Researcher: The site is a largely oily patch of helix and loop, with a few glutamates among its nonpolar side chains. How does a small helical binder cover it? The target is an aminoglycoside phosphotransferase domain-containing protein from Penicillium, and the binder has 65 residues.

Target sequence: MTKFSSIAENLPDESVREMNFLDSSFFKEPSKSLPTPAQVRALSTDIHANPQPQPVVFEECEVFVKFGPYVTVAEAQCLWMIKRTFGNEIPVPEIFGWRVDEENYVFLYMELIQGQTLQDGWNELDS

Starting binder: MSVEEEIDKIMDKLEKSRKDRNNSKGREEYRTGMSELLALVSQPGGLDDSDYAYLLKKLKKLAKN

Computed backbone of the complex, before any changes:
Amino acid sequence: MTKFSSIAENLPDESVREMNFLDSSFFKEPSKSLPTPAQVRALSTDIHANPQPQPVVFEECEVFVKFGPYVTVAEAQCLWMIKRTFGNEIPVPEIFGWRVDEENYVFLYMELIQGQTLQDGWNELDS
Amino acid sequence: MSVEEEIDKIMDKLEKSRKDRNNSKGREEYRTGMSELLALVSQPGGLDDSDYAYLLKKLKKLAKN
């Protein structure tokens, strides 16, 4: 086996419409599934009125979902690379996966971090 | 400065300082570059698709070294 098992060689394939990062902390429990785009859309009241819809939080599974017509999978790939390259030295959220739905909206699923929502940011949780 | 120029500045700093962490200046520049990278990807409005593609190319280069 060569020593070329680099982060770049394992880059998530951008053409996949339903990506699960199975090595992420979310999927340590194999029975877990990411919320669907339909579930995300049901919680968004402004997706059709706002070209930059507000992110949706699923507190029970601790997932933050960024989505919209201008969101791209390249952002997920960048977050994946940054986390793997720098580890905890840069507090970027861990990316769990993505979905591209029938309207070609991209849904990015990531770690819920303190201060990612306006409410959490204003309340400042100790850590 | 354009977004691509900002990406170049940050990634060049990280690439060079990653190899020169034997001293406090190199380590400081590395941490500064990481902070700048975080700010870049966290900014409101975000980066457009071409900016993310450019950043991804630079991240791939850094990760190979």

Modeller: Mainly with two helices. The second lies against the target's Ile82, Phe86 and the loop from Glu89 to Val92, while the third runs along the target helix bearing Ala74, Cys78 and Met81. These structures and binding effects, however plausible, are all computed and not measured.

Researcher: If binder tyrosine 30 goes to methionine and leucine 59 to valine, does binding suffer?

Modeller: Yes, predicted binding suffers badly, and no reliable pose emerges. Tyr30, on the second helix, rests on the target's Phe86, and Leu59, on the third, meets its Cys78, Met81 and Ile82. Losing an aromatic ring and shortening a central side chain could each loosen the fit, so neither can be singled out. Both are dropped.

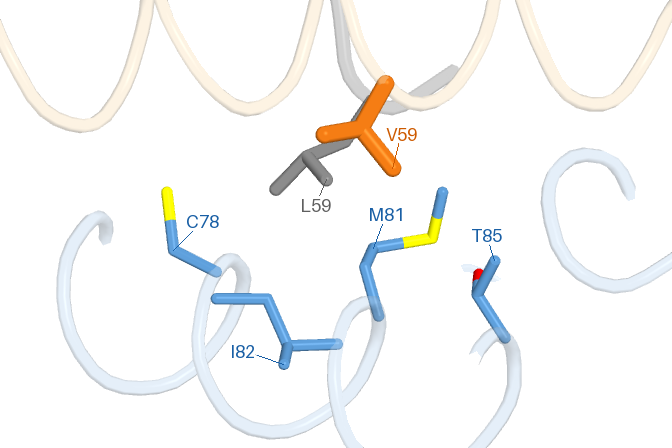
Leucine 59 to valine, laid onto the starting pose by target Cys78, Met81, Ile82 and Thr85, with the old side chain gray, the new orange and the target's residues blue. In every panel, a dashed line is a polar contact in that particular model; the text follows the consensus of the predictions, so the two can differ.

Researcher: Say whether tyrosine 52 to tryptophan hurts or helps.

Modeller: It helps predicted binding. Either ring on the third helix lies against the target's Ala74, Glu75 and Cys78, but the broader indole probably covers that surface more fully. Trp52 enters the working design, against which each new step is compared.

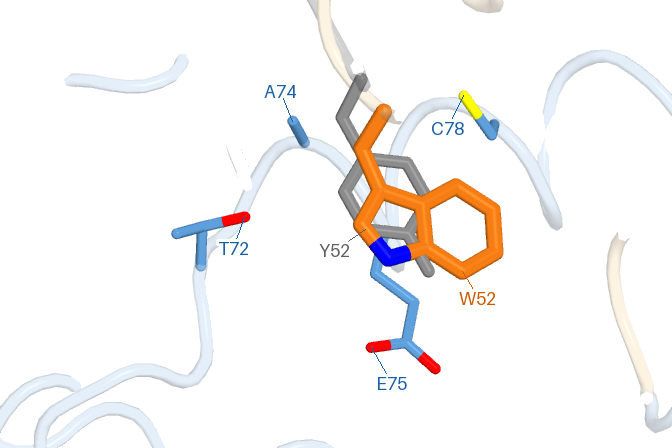
Tyrosine 52 to tryptophan, by target Thr72, Ala74, Glu75 and Cys78.

Researcher: True or false: valine 41 to alanine costs some binding.

Modeller: True, binding is predicted to fall. Val41, on the second helix, only grazes the target's Ile82 and Val92, but alanine makes no lasting contact, and the binder's Leu37 also loses the target's Ile90. Valine seems to support the packing around it, so it stays.

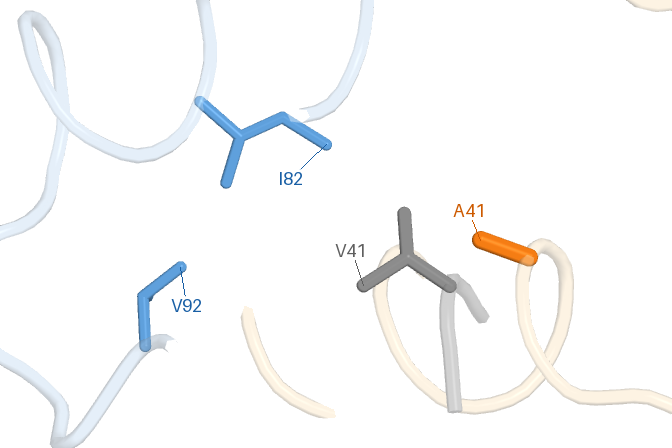
Valine 41 to alanine, by target Ile82 and Val92.

Researcher: With leucine 37 to glutamine and aspartate 49 to serine, would binding suffer?

Modeller: Yes, severely in the prediction, which finds no dependable pose. Leu37 sits on the second helix among the target's Ile82, Phe86 and Ile90, while Asp49, on the third, meets its Thr72. Burying a polar amide among oily groups is the likelier trouble, though the changes are not separated. Neither is kept.

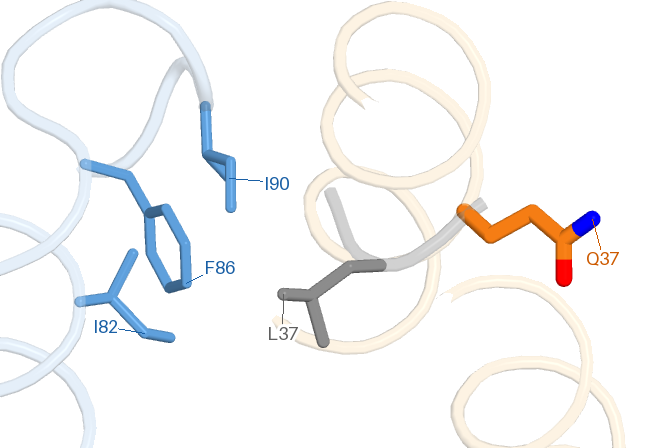
Leucine 37 to glutamine, by target Ile82, Phe86 and Ile90.

Researcher: Does lysine 64 to isoleucine hurt or help?

Modeller: Neither, as modelled. Lys64, at the end of the third helix, has no stable target contact, and isoleucine just brushes the target's Phe4. So light a touch apparently adds little, and lysine remains.

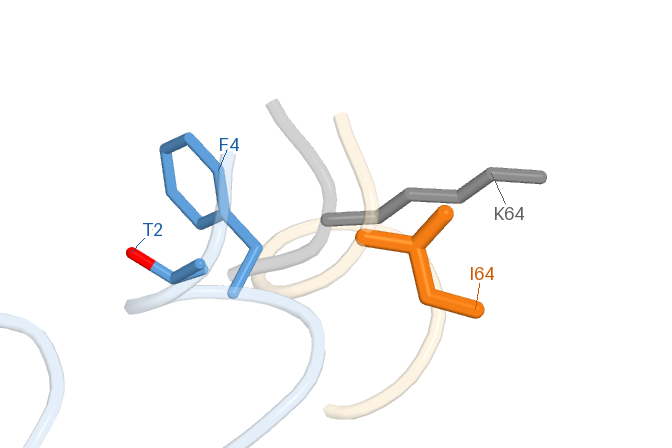
Lysine 64 to isoleucine, by target Thr2 and Phe4.

Researcher: True or false: methionine 34 to histidine with lysine 64 to arginine costs binding.

Modeller: False; predicted binding is retained. On the second helix, His34 meets the same target residues as methionine, Phe86, Glu89 and Ile90, while Arg64 skims the target's Phe4 and Ala8. The binder's Lys60 gains target Leu11, but its Tyr30 and Leu37 lose Phe86. These shifts may cancel, and the working design is unchanged.

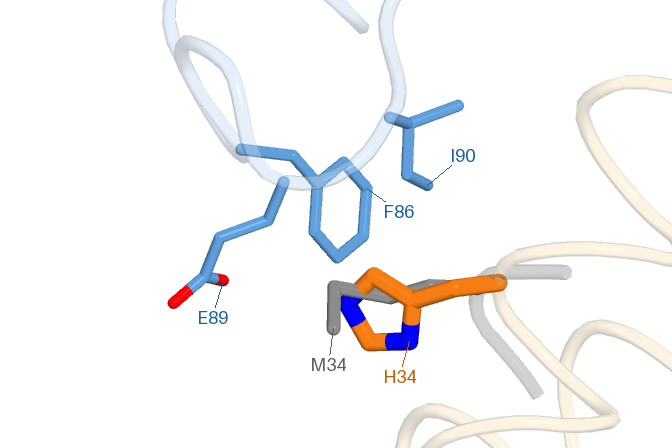
Methionine 34 to histidine, by target Phe86, Glu89 and Ile90.

Researcher: If leucine 38 goes to isoleucine, does binding suffer?

Modeller: Yes, it is expected to weaken. Leu38, on the second helix, lies against the target's Ile90, Pro91 and Val92, and isoleucine keeps only the first two. The missing contact need not be the cause: isoleucine branches right beside the backbone, which may fit awkwardly against this loop. The change is dropped.

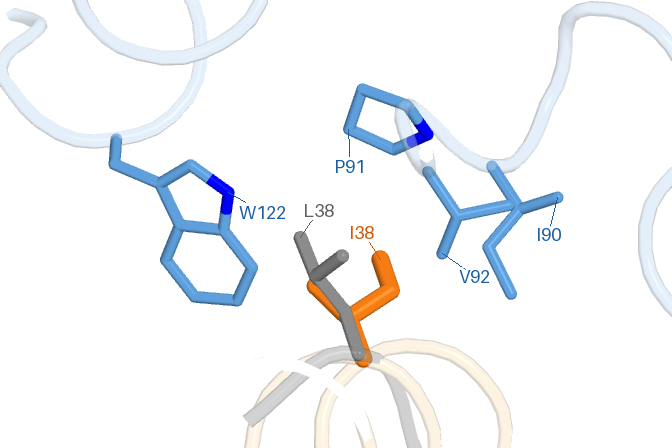
Leucine 38 to isoleucine, by target Ile90, Pro91, Val92 and Trp122.

Researcher: Say whether tryptophan 52 to arginine with lysine 64 to alanine hurts or helps.

Modeller: It hurts predicted binding greatly, leaving no trustworthy pose. Arginine puts a flexible, charged chain where the ring covers the target's Ala74, Glu75 and Cys78. Since Lys64 has no firm contact to lose, position 52 is the main suspect. Both changes are discarded.

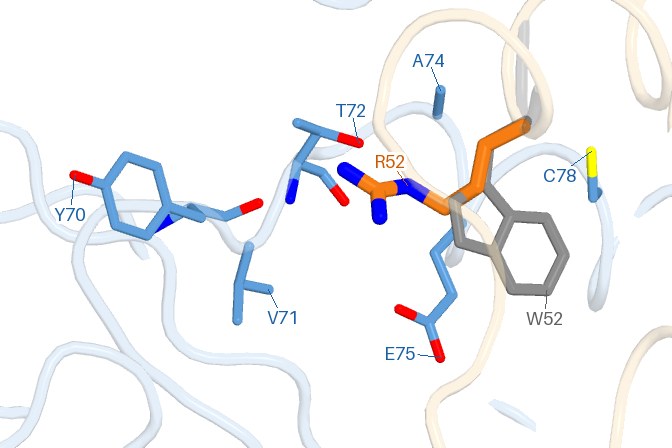
Tryptophan 52 to arginine, laid onto the working design's pose by target Thr72, Ala74, Glu75 and Cys78.

Researcher: True or false: arginine 21 to lysine costs binding.

Modeller: False; computed binding is about the same. This binder loop position keeps its positive charge and has no persistent target contact either way. Arginine stays.

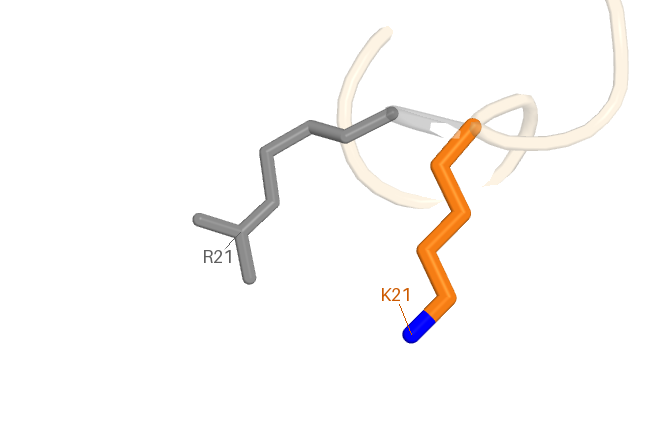
Arginine 21 to lysine, with no target residue near enough to draw.

Researcher: Would binding suffer with lysine 64 to alanine alone?

Modeller: No, it is predicted to hold steady, and the change is not adopted. Neither side chain settles against the target. That strengthens the case that arginine at 52 causes the collapse seen when the two come together.

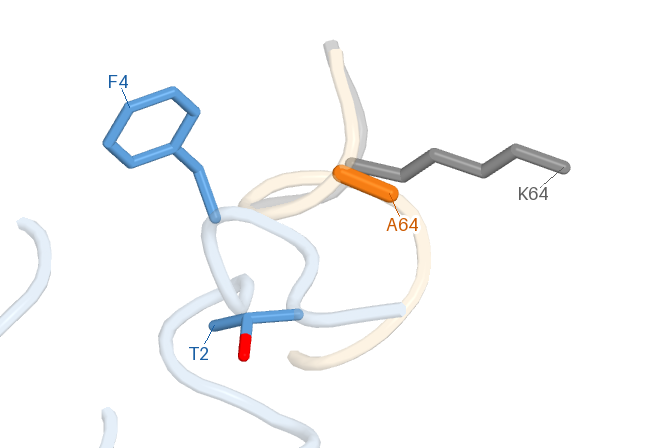
Lysine 64 to alanine, by target Thr2 and Phe4.

Researcher: Does aspartate 49 to glutamate hurt or help?

Modeller: Neither, by prediction. The longer acid keeps the target's Thr72 and also reaches its Tyr70, but extra contact by a flexible group at the rim may be worth little. Aspartate stays.

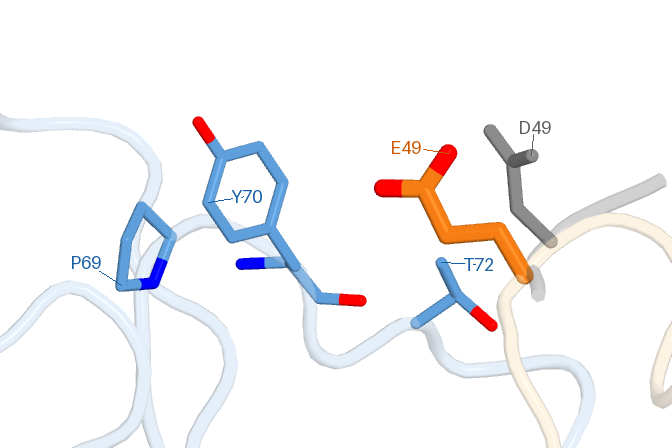
Aspartate 49 to glutamate, by target Pro69, Tyr70 and Thr72.

Researcher: True or false: leucine 56 to isoleucine costs binding.

Modeller: True, predicted binding drops. On the third helix, Leu56 meets the target's Gln77 and Cys78, and isoleucine adds its Leu11 and Met81. The binder's Tyr30 also gains target Glu89, but its Leu14 loses Phe86 and its Leu59 loses Cys78. The new branching may shift the binder enough to spoil better packing elsewhere, so leucine remains.

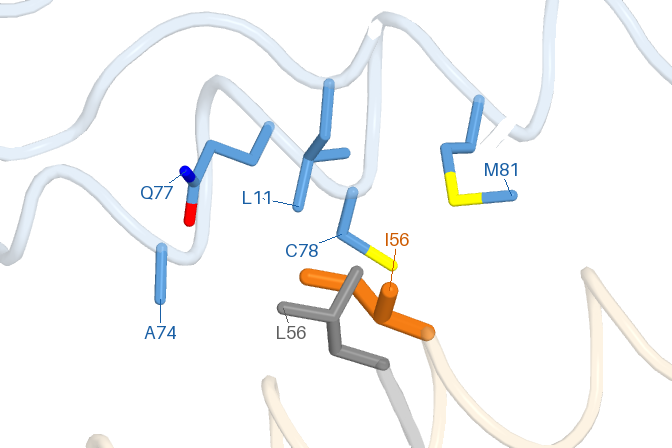
Leucine 56 to isoleucine, by target Leu11, Gln77, Cys78 and Met81.

Researcher: If leucine 38 to isoleucine comes with alanine 63 to proline, does binding suffer?

Modeller: Yes, modelled binding falls. Ile38 trades the target's Val92 for Trp122. Late in the third helix, proline gives up alanine's faint contacts with target Phe4, Ile7, Met81 and Thr85. The binder's Arg18 gains a hydrogen bond to the Thr85 backbone, while its Leu37 loses Phe86. Proline can disrupt helices, but Ile38 is already unfavorable alone, so proline's share is unclear. Neither is kept.

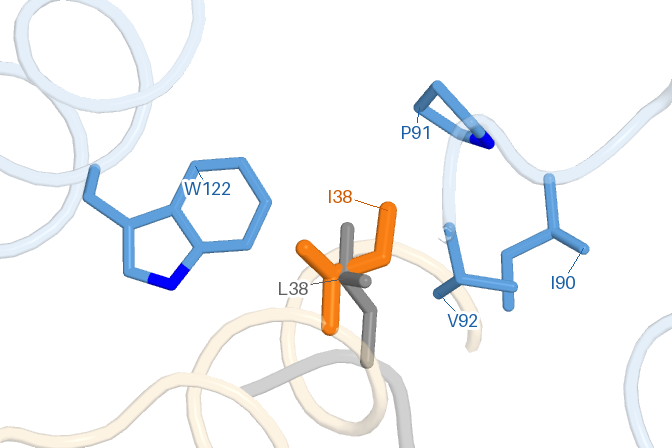
Leucine 38 to isoleucine, by target Ile90, Pro91, Val92 and Trp122.

Researcher: Say whether tryptophan 52 to threonine with leucine 62 to isoleucine hurts or helps.

Modeller: It hurts heavily in the prediction, and no convincing pose remains. Threonine is probably too small to replace the ring over the target's Ala74, Glu75 and Cys78. Leu62, further along that helix, touches the target's Phe86 in the starting design, so its change may contribute too. Both are dropped.

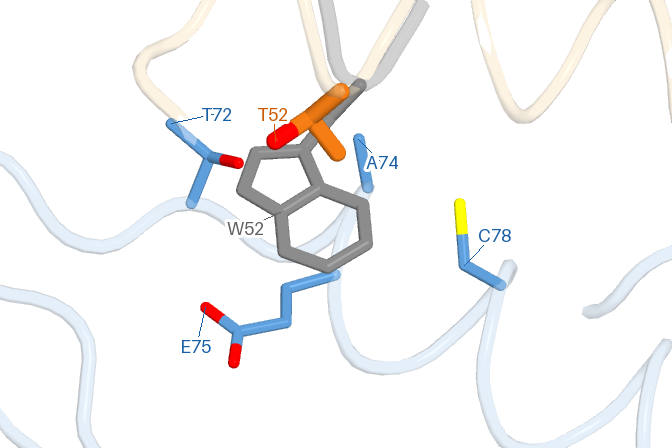
Tryptophan 52 to threonine, by target Thr72, Ala74, Glu75 and Cys78.

Researcher: True or false: leucine 38 to alanine with lysine 60 to valine costs binding.

Modeller: False; the design gains predicted binding. Ala38 keeps the target's Ile90 and Pro91 and lets go of Val92, so that contact seems dispensable. On the third helix, Lys60 lies against the target's Met81, whereas valine lightly touches its Ala8, Leu11 and Met81. Alanine favors helices, and valine removes a charge beside an oily surface, but the contacts do not show which matters. Both join the working design.

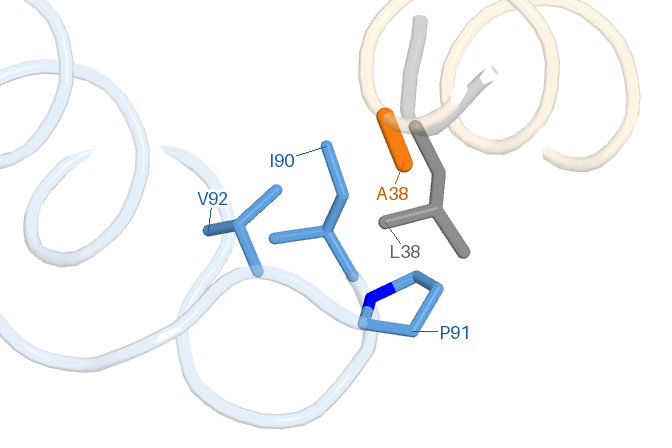
Leucine 38 to alanine, by target Ile90, Pro91 and Val92.

Researcher: With arginine 31 to lysine and serine 35 to arginine, would binding suffer?

Modeller: No, it is expected to hold steady. Both positions are on the second helix, and neither engages the target steadily before or after, so the added charge probably faces water. They are not carried forward.

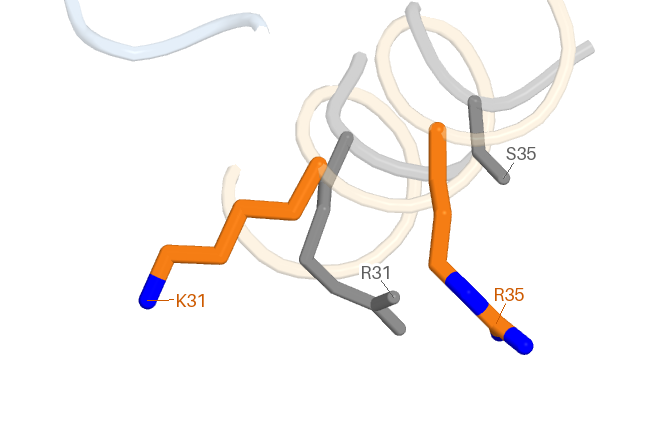
Serine 35 to arginine and arginine 31 to lysine, with no target residue near enough to draw.

Researcher: Which design is best overall?

Modeller: The one carrying tyrosine 52 to tryptophan, leucine 38 to alanine and lysine 60 to valine. Its predicted binding is far better than the start's, with a confidently modelled interface.

Final binder: MSVEEEIDKIMDKLEKSRKDRNNSKGREEYRTGMSELAALVSQPGGLDDSDWAYLLKKLVKLAKN

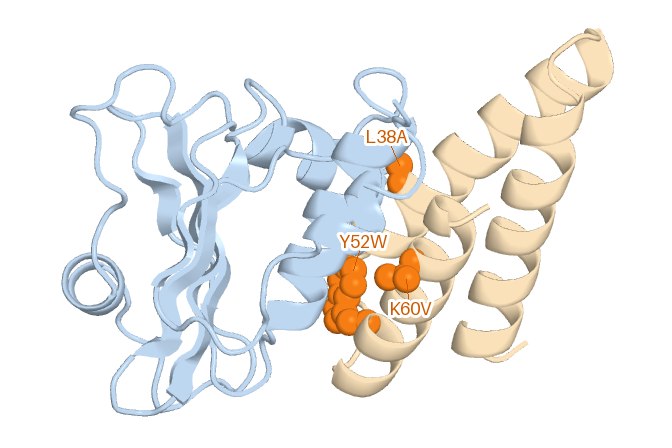
The whole final complex, with the target pale blue, the binder pale orange and side chains that differ from the start as orange spheres.

Researcher: So what does this target want from a binder?

Modeller: The predictions favor nonpolar packing in two adjoining areas. Along the target's helix from Ala74 to Ile82, they favor a broad aromatic at binder position 52, with tryptophan ahead of tyrosine, followed by leucines at 55, 56 and 59. Around the target's Phe86 and Ile90, the binder's Leu14, Tyr30, Met34 and Leu37 carry the interface, with Val41 in support. Histidine appears tolerable at 34, and alanine at 38 is favored together with valine at 60.

They disfavor isoleucine at 38 or 56 and alanine at 41. Arginine or threonine at 52, glutamine at 37 and valine at 59 also look risky, though each appears only alongside another change. The substitutions at 21, 31, 35 and 64, and glutamate at 49, make little predicted difference. Across these steps, close fit on the oily surface seems to matter more than touching additional residues.